# Editing a minibinder against the endoribonuclease YbeY

Our target is the endoribonuclease YbeY from a Cloacimonadota bacterium.

Target sequence: MNTPKIKTQIENCSQYIIDEKIFFDVLKLIIQQEKLDEDSSVFLRLTDDDSIKILNKKYLGRDEFTDVISFSAEIPQSSFLGNIIIDVNVANRQKGMATFKDELQKLFLHALLHLLGYDHLAEKKMLEMSEKEQQYLNIIREK

Starting binder: SEEEILAGLSPEERELYRKIVEILKKIKNEEDYKKGVKEVAKLARKFGNKSIFALSRVILNRPDLDVDQKYLNGLFRVAYDLSQ

Backbone model:
Amino acid sequence: MNTPKIKTQIENCSQYIIDEKIFFDVLKLIIQQEKLDEDSSVFLRLTDDDSIKILNKKYLGRDEFTDVISFSAEIPQSSFLGNIIIDVNVANRQKGMATFKDELQKLFLHALLHLLGYDHLAEKKMLEMSEKEQQYLNIIREK
Amino acid sequence: SEEEILAGLSPEERELYRKIVEILKKIKNEEDYKKGVKEVAKLARKFGNKSIFALSRVILNRPDLDVDQKYLNGLFRVAYDLSQ
Repeated sequence: MNTPKIKTQIENCSQYIIDEKIFFDVLKLIIQQEKLDEDSSVFLRLTDDDSIKILNKKYLGRDEFTDVISFSAEIPQSSFLGNIIIDVNVANRQKGMATFKDELQKLFLHALLHLLGYDHLAEKKMLEMSEKEQQYLNIIREK
Repeated sequence: SEEEILAGLSPEERELYRKIVEILKKIKNEEDYKKGVKEVAKLARKFGNKSIFALSRVILNRPDLDVDQKYLNGLFRVAYDLSQ
């Protein structure tokens, strides 16, 4: 079977200069830790406009995380996990004592866990997701 | 923002983006979806993986199109299966 692999595509539609490696570092870790196909991929859009607010109204309505949205592709036998949009202005405002890089990696990690099926709407799964998120953030930041 | 995205694309990618927009605009129910599947299949056979990326671009840039997630998932599946 010669099925073309879908590669990760990152489109920075914001004013910020952002090193794409920071996202590949997160993806590589998640692929390893969650035992995913090594060719796993996503489509990532970085934005600094209001488009994420419209997506939140449509898809989340009740989601506490309004600065990142993910859409599963649900393609059987494909390593393409889905689509992620991140509002980088929110990341820049919310970073606090963290770096801009750290906050972007946190949002991307959060989105990846959602694409993998971690559901924060159920209390029990919220705790599992939160624990994995913190575990992976600790690993990423030690590097 | 749409204008900025399109400016960064090749002529082929822009045309594909616009075709996907027109397909998604029409999908309101299952019958529309079945027609959309046929259109996406033609694009996938011709343009390969670019059709998958075009779906991603349109979905993320045009949330106003309000297409039911189940139809979007099906279109991604069709695009993937027929990009060979």

Nothing here is measured in a lab: the structures and the verdict on every edit are computed predictions.

## 1. N73F

We begin with N73F, which underperforms the starting design, our template, in silico. Asn73, on binder helix 5, hydrogen-bonds to the target's Glu74. A phenyl ring cannot make that bond, which may be why the mutant has no reliable placement on the target.

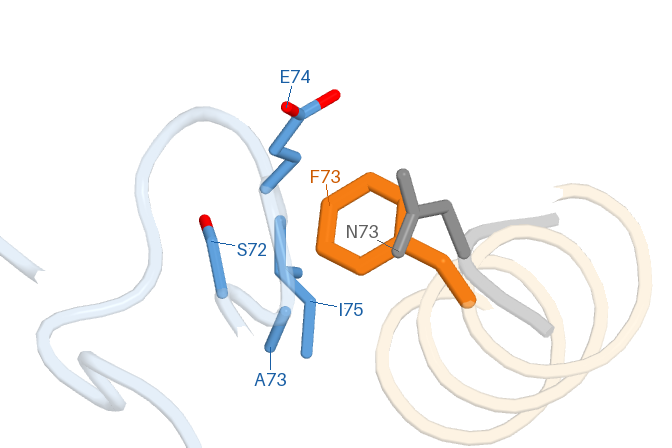
N73F laid onto the template's pose, with the old side chain gray, the new one orange, and target residues Ser72 to Ile75 blue. Throughout, dashed lines are the polar contacts of just the one model drawn; only those that persist from model to model count as bonds in the text.

## 2. R57E

R57E is predicted to impair binding. Arg57, on binder helix 4, lies against the target's Phe43 and forms a salt bridge with its Glu11. Reversing the charge probably turns attraction into repulsion, though the mutant's position is too uncertain to show it.

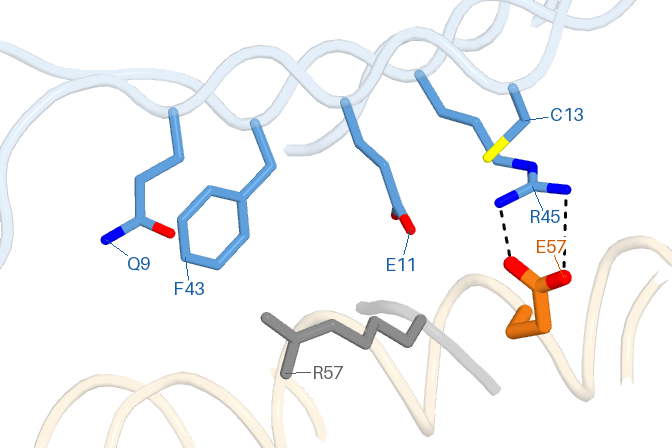
R57E beside target Glu11, Phe43 and Arg45.

## 3. R57N

What about R57N? It also underperforms in silico, with no dependable binding geometry. Asparagine is neutral, so repulsion cannot be the whole story; this site seems to need arginine's charge, its reach, or both.

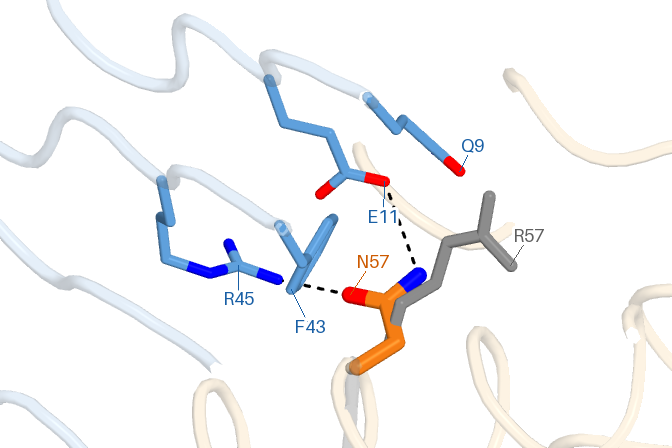
R57N with target Gln9, Glu11, Phe43 and Arg45.

## 4. Q69L/F76Y

The double mutant Q69L/F76Y is predicted to bind more tightly and becomes the template. On binder helix 5, Phe76 only grazes the target, whereas Tyr76 rests against target Ala73 and Ile75 and hydrogen-bonds to Asn83. Meanwhile, binder Leu69 gives up the glutamine's contact with target Tyr59. The added hydroxyl is a plausible explanation, but we cannot separate the two edits.

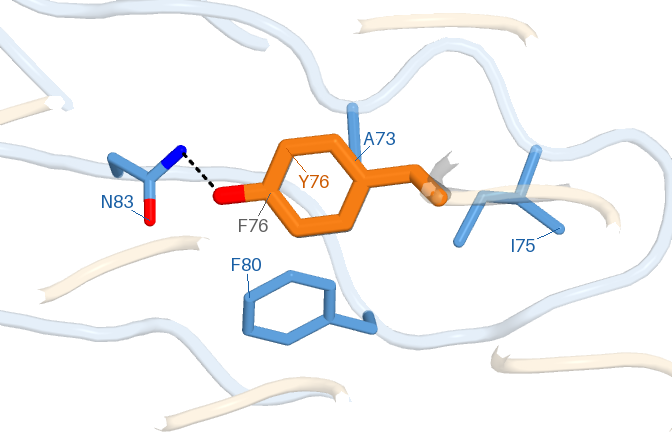
F76Y among target Ala73, Ile75, Phe80 and Asn83.

## 5. I5E/L60W

With I5E/L60W, predicted binding weakens. In the template, Ile5 touches target Cys13, and Leu60 nestles among target Phe43, Arg45, Asn83 and Ile85. The mutant cannot be placed with confidence. Tryptophan may be too bulky for that space, or glutamate may spoil a nonpolar contact.

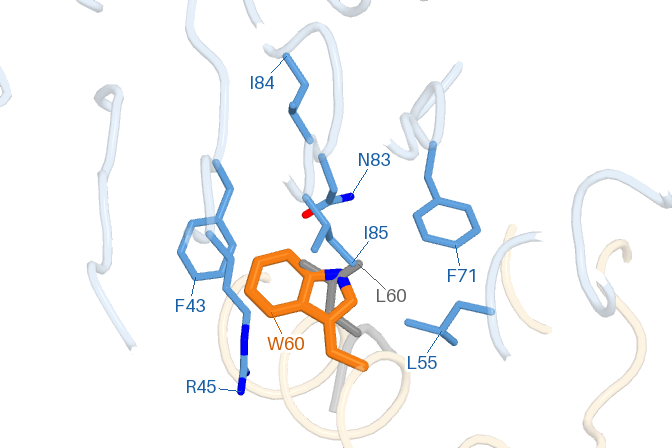
L60W amid target Phe43, Arg45, Phe71, Asn83 and Ile85.

## 6. S56L/L82S

Next comes S56L/L82S, which underperforms in silico. Binder Ser56 sits against target Phe43 and hydrogen-bonds to Asn83, while binder Leu82 has no lasting target contact. No trustworthy complex emerges. I suspect the loss of the small, polar Ser56, although a serine at 82 could also unsettle helix 5.

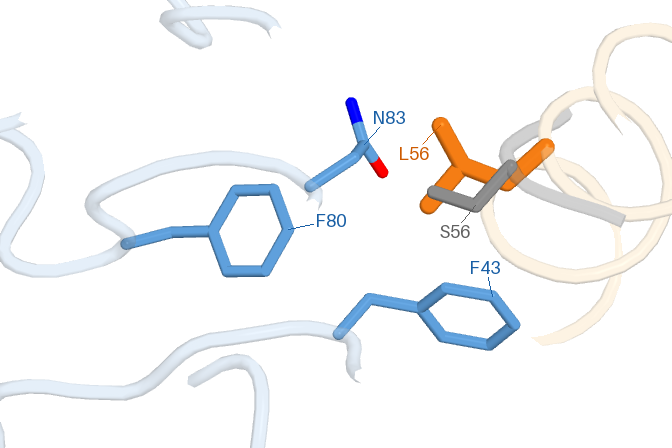
S56L near target Phe43, Phe80 and Asn83.

## 7. E4D

E4D leaves predicted binding about the same, so we keep the template. Glu4, on binder helix 1, just brushes target Cys13, and the shorter aspartate has no consistent partner. The backbone hydrogen bond from binder Leu60 to target Arg45 also disappears, at no apparent cost.

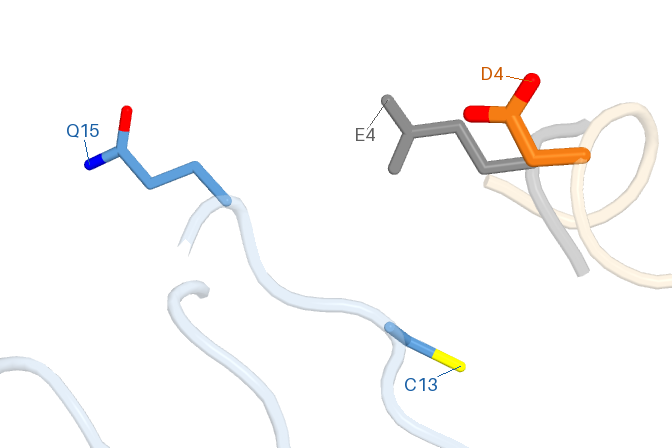
E4D near target Cys13 and Gln15.

## 8. R57V

R57V is predicted to bind far more weakly. Valine can neither pair with target Glu11 nor stretch along Phe43 as arginine does, and its branched shape suits helices poorly. Any of these could explain why this mutant finds no convincing fit.

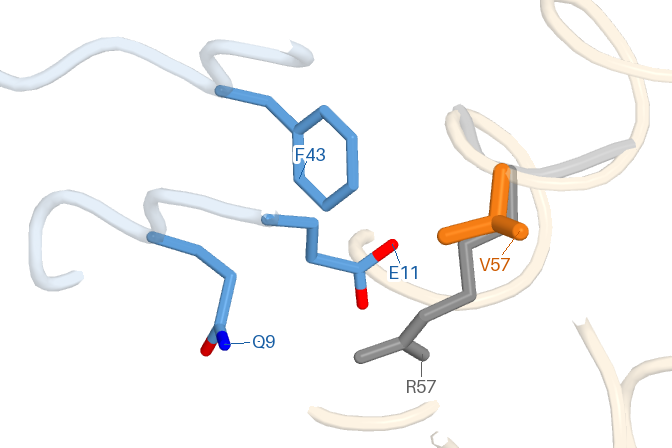
R57V overlaid on the template's pose, with target Gln9, Glu11 and Phe43.

## 9. F53M/S56L

F53M/S56L underperforms heavily in silico. The template's Phe53 lies against target Ile6, Gln9 and Phe43, a helical turn from the serine that bonds to target Asn83. The mutant's placement is uncertain. Both mutants containing S56L have now lost ground, which casts suspicion on that edit without isolating it.

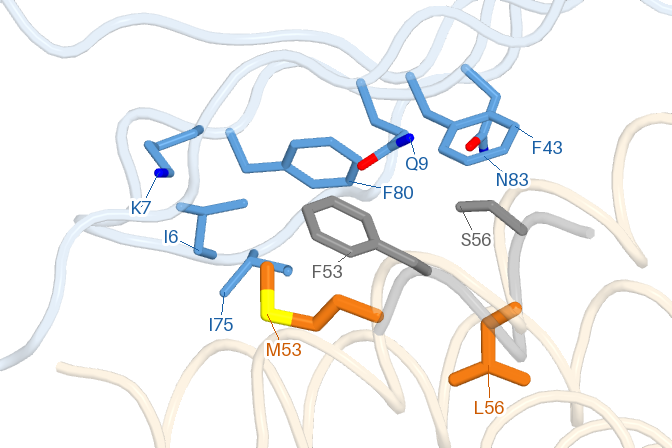
F53M/S56L overlaid on the template's pose, with target Ile6, Gln9, Phe43, Phe80 and Asn83.

## 10. I52P

I52P is roughly neutral in silico and is not carried forward. Binder Ile52 touches target Ile6 and Phe80; proline keeps only Ile6. Other contacts trade off: binder Pro63 gains a backbone hydrogen bond to target Lys58, for instance, while binder Leu60 leaves target Asn83. Proline usually disrupts helices, but may be tolerated this near the start of helix 4.

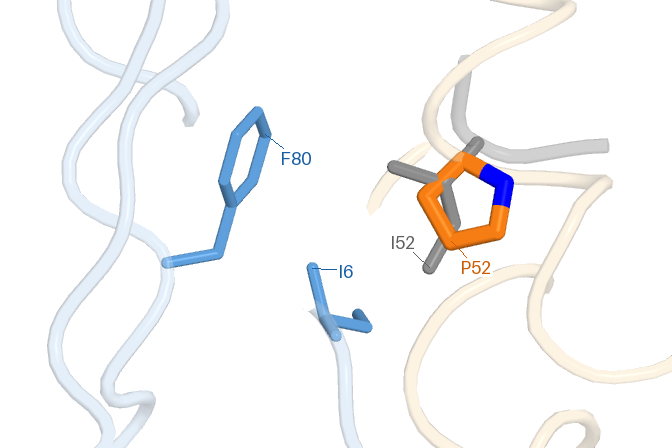
I52P beside target Ile6 and Phe80.

## 11. D64Y/N73Y

D64Y/N73Y is predicted to impair binding severely. Asp64, in a binder loop, only skims target Lys58, whereas binder Asn73 both touches and hydrogen-bonds to target Glu74. Another ring at 73 is a likely problem, but with two edits and no reliable structure, that remains an inference.

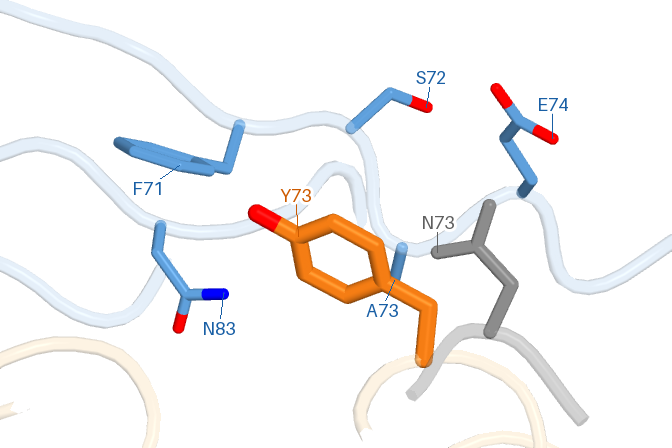
N73Y overlaid on the template's pose, with target Phe71 to Glu74 and Asn83.

## 12. F53M

Now take F53M alone: it outperforms the template in silico and replaces it. Methionine keeps the contacts with target Gln9 and Phe43 and trades Ile6 for Phe80. Nearby, binder Ile59 reaches target Tyr59 and Phe71, and binder Asn61 gains a hydrogen bond to target Glu11, although Leu60 loses its backbone bond to target Arg45. Perhaps a flexible side chain lets helix 4 settle better. This also points to S56L as the liability in mutant 9.

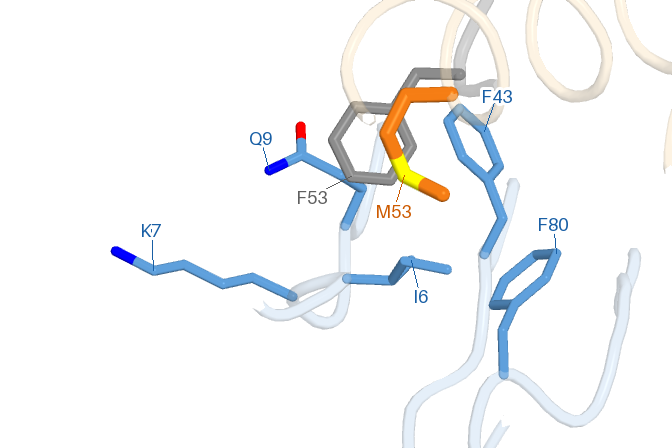
F53M among target Ile6, Gln9, Phe43 and Phe80.

## 13. I59L/D66E

I59L/D66E is predicted to improve binding, and both edits join the template. Binder Leu59 keeps target Phe71 but lets go of Tyr59, while loop residue 66 only grazes target Lys58, before and after. Elsewhere, binder Leu60 gains contact with target Ile85, and binder Leu69 with target Phe71. Better hydrophobic packing may be the reason, though neither edit can claim it alone.

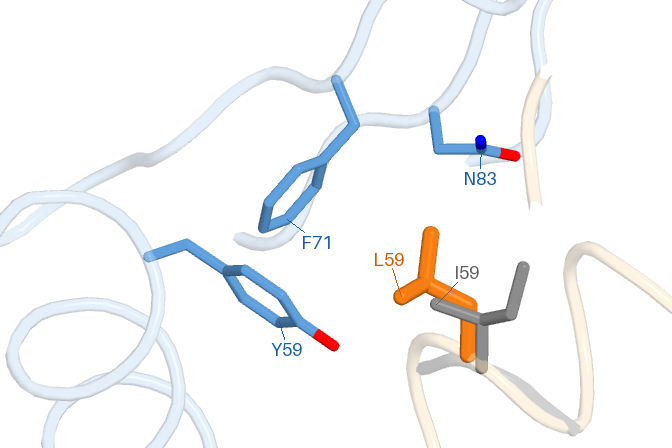
I59L with target Tyr59, Phe71 and Asn83.

## 14. R57K

With R57K, the binder is predicted to bind far more weakly. Lysine retains the salt bridge to target Glu11 and the contact with Phe43. What goes is arginine's packing against Glu11, along with binder Leu69's contact with target Phe71. Those changes hardly explain so large a drop, but positive charge alone appears insufficient.

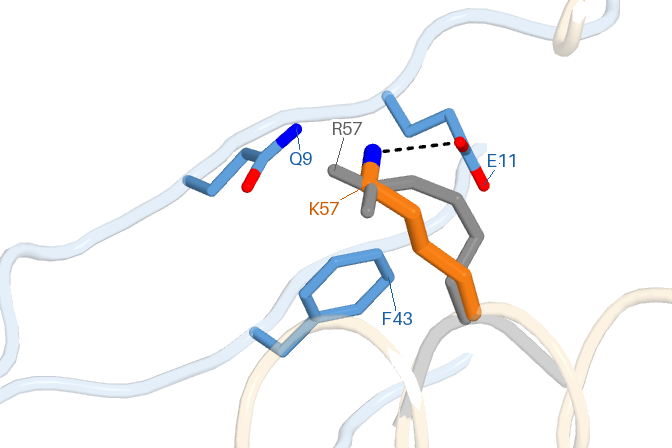
R57K beside target Gln9, Glu11 and Phe43.

## 15. R57K/N61D

R57K/N61D underperforms the template in silico. Binder Asn61 hydrogen-bonds to both Glu11 and Arg45 of the target. Asp61 forms a salt bridge with Arg45 but sits near the negative Glu11; Lys57 mirrors it, pairing with Glu11 but approaching the positive Arg45. The loss is milder than with R57K alone, so the new salt bridges, including one from binder Glu66 to target Lys58, may partly compensate.

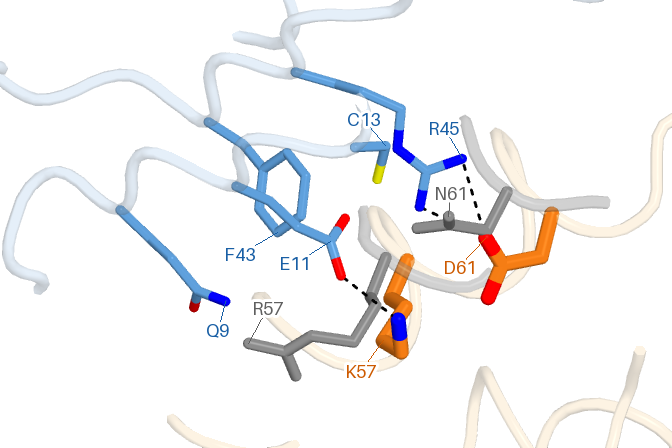
R57K/N61D with target Glu11, Phe43 and Arg45.

## 16. R14K/N73F

Predicted binding falls sharply with R14K/N73F. Binder position 14, on helix 2, has no stable target contact as either residue. Phe73 still touches target Glu74 but loses the hydrogen bond, and binder Ile5 parts from target Cys13. This pair alone cannot tell us each edit's share.

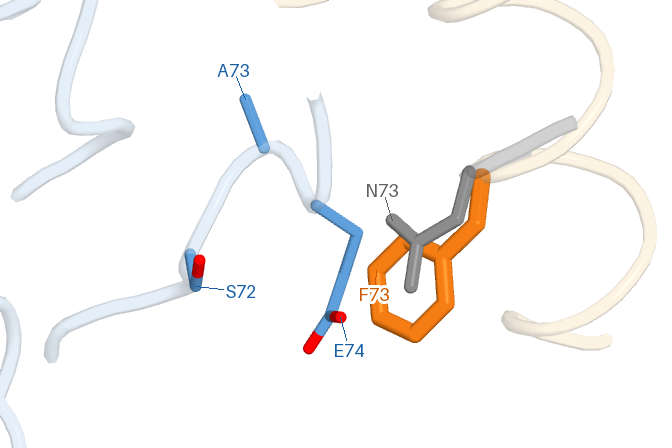
N73F from the double mutant, beside target Ser72, Ala73 and Glu74.

## 17. N73F

On the current template, N73F by itself is predicted to impair binding. Again the ring touches target Glu74 without a hydrogen bond, and binder Leu65 loses its backbone bond to target Lys58. The polar side chain seems to matter. The drop is smaller than with R14K included, a difference the contacts do not clearly explain.

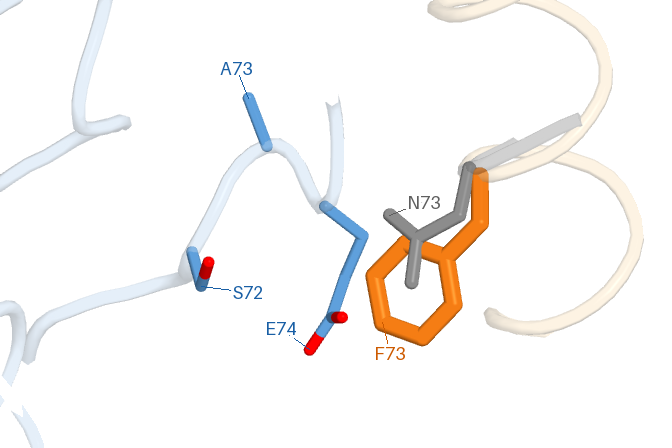
N73F beside target Ser72, Ala73 and Glu74.

## 18. R57K/E66D

R57K/E66D underperforms by a wide margin in silico. Binder Asp66 turns a glancing contact with target Lys58 into a salt bridge, and Lys57 still pairs with target Glu11. Yet binder Leu59, Leu60 and Pro63 lose contact with target Phe71, Ile85 and Ser51, respectively. The outcome resembles R57K alone, so the added bridge apparently offers no rescue.

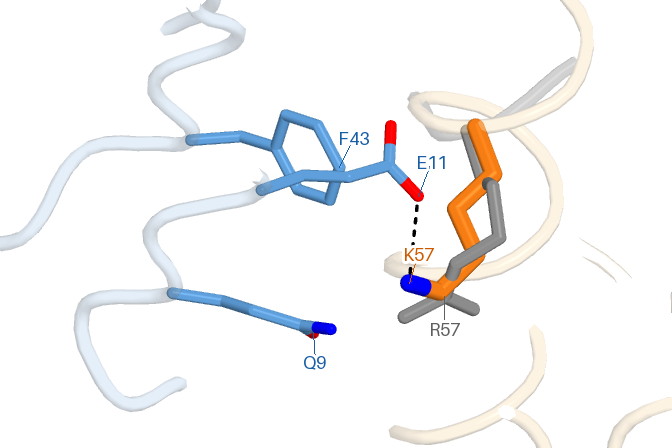
R57K from the double mutant, with target Gln9, Glu11 and Phe43.

## What this target wants

Our best design is mutant 13, carrying F53M/I59L/D66E/Q69L/F76Y. Its interface is confidently modelled, and it is predicted to bind far more tightly than the starting design.

Final binder: SEEEILAGLSPEERELYRKIVEILKKIKNEEDYKKGVKEVAKLARKFGNKSIMALSRVLLNRPDLEVDLKYLNGLYRVAYDLSQ

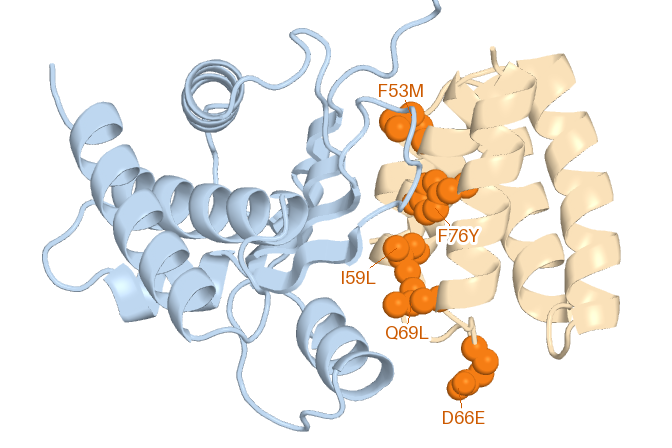
The final complex, with the target pale blue, the binder pale orange, and side chains that differ from the start as orange spheres.

The predictions favor a helix 4 that fits closely around target Phe43. Above all, they favor arginine at binder position 57, paired with target Glu11; every replacement tried underperforms, even lysine. Around it, they favor flexible Met53 against target Gln9, Phe43 and Phe80, and small, polar Ser56 bonded to target Asn83. The best design also sets aliphatic Leu59 and Leu60 against target Phe71, and neutral Asn61 between the target's oppositely charged Glu11 and Arg45.

On helix 5, the predictions favor hydrogen bonding: Asn73 to target Glu74, and Tyr76, tested only together with Leu69, to target Asn83. Binder positions 4 and 52 tolerate the edits tried.

They argue against replacing Arg57 or putting an aromatic ring at 73. Less certainly, since the evidence comes from paired edits, they argue against extra bulk at 56 or 60. And they suggest that a new salt bridge is no substitute for a side chain that already fits in both shape and chemistry.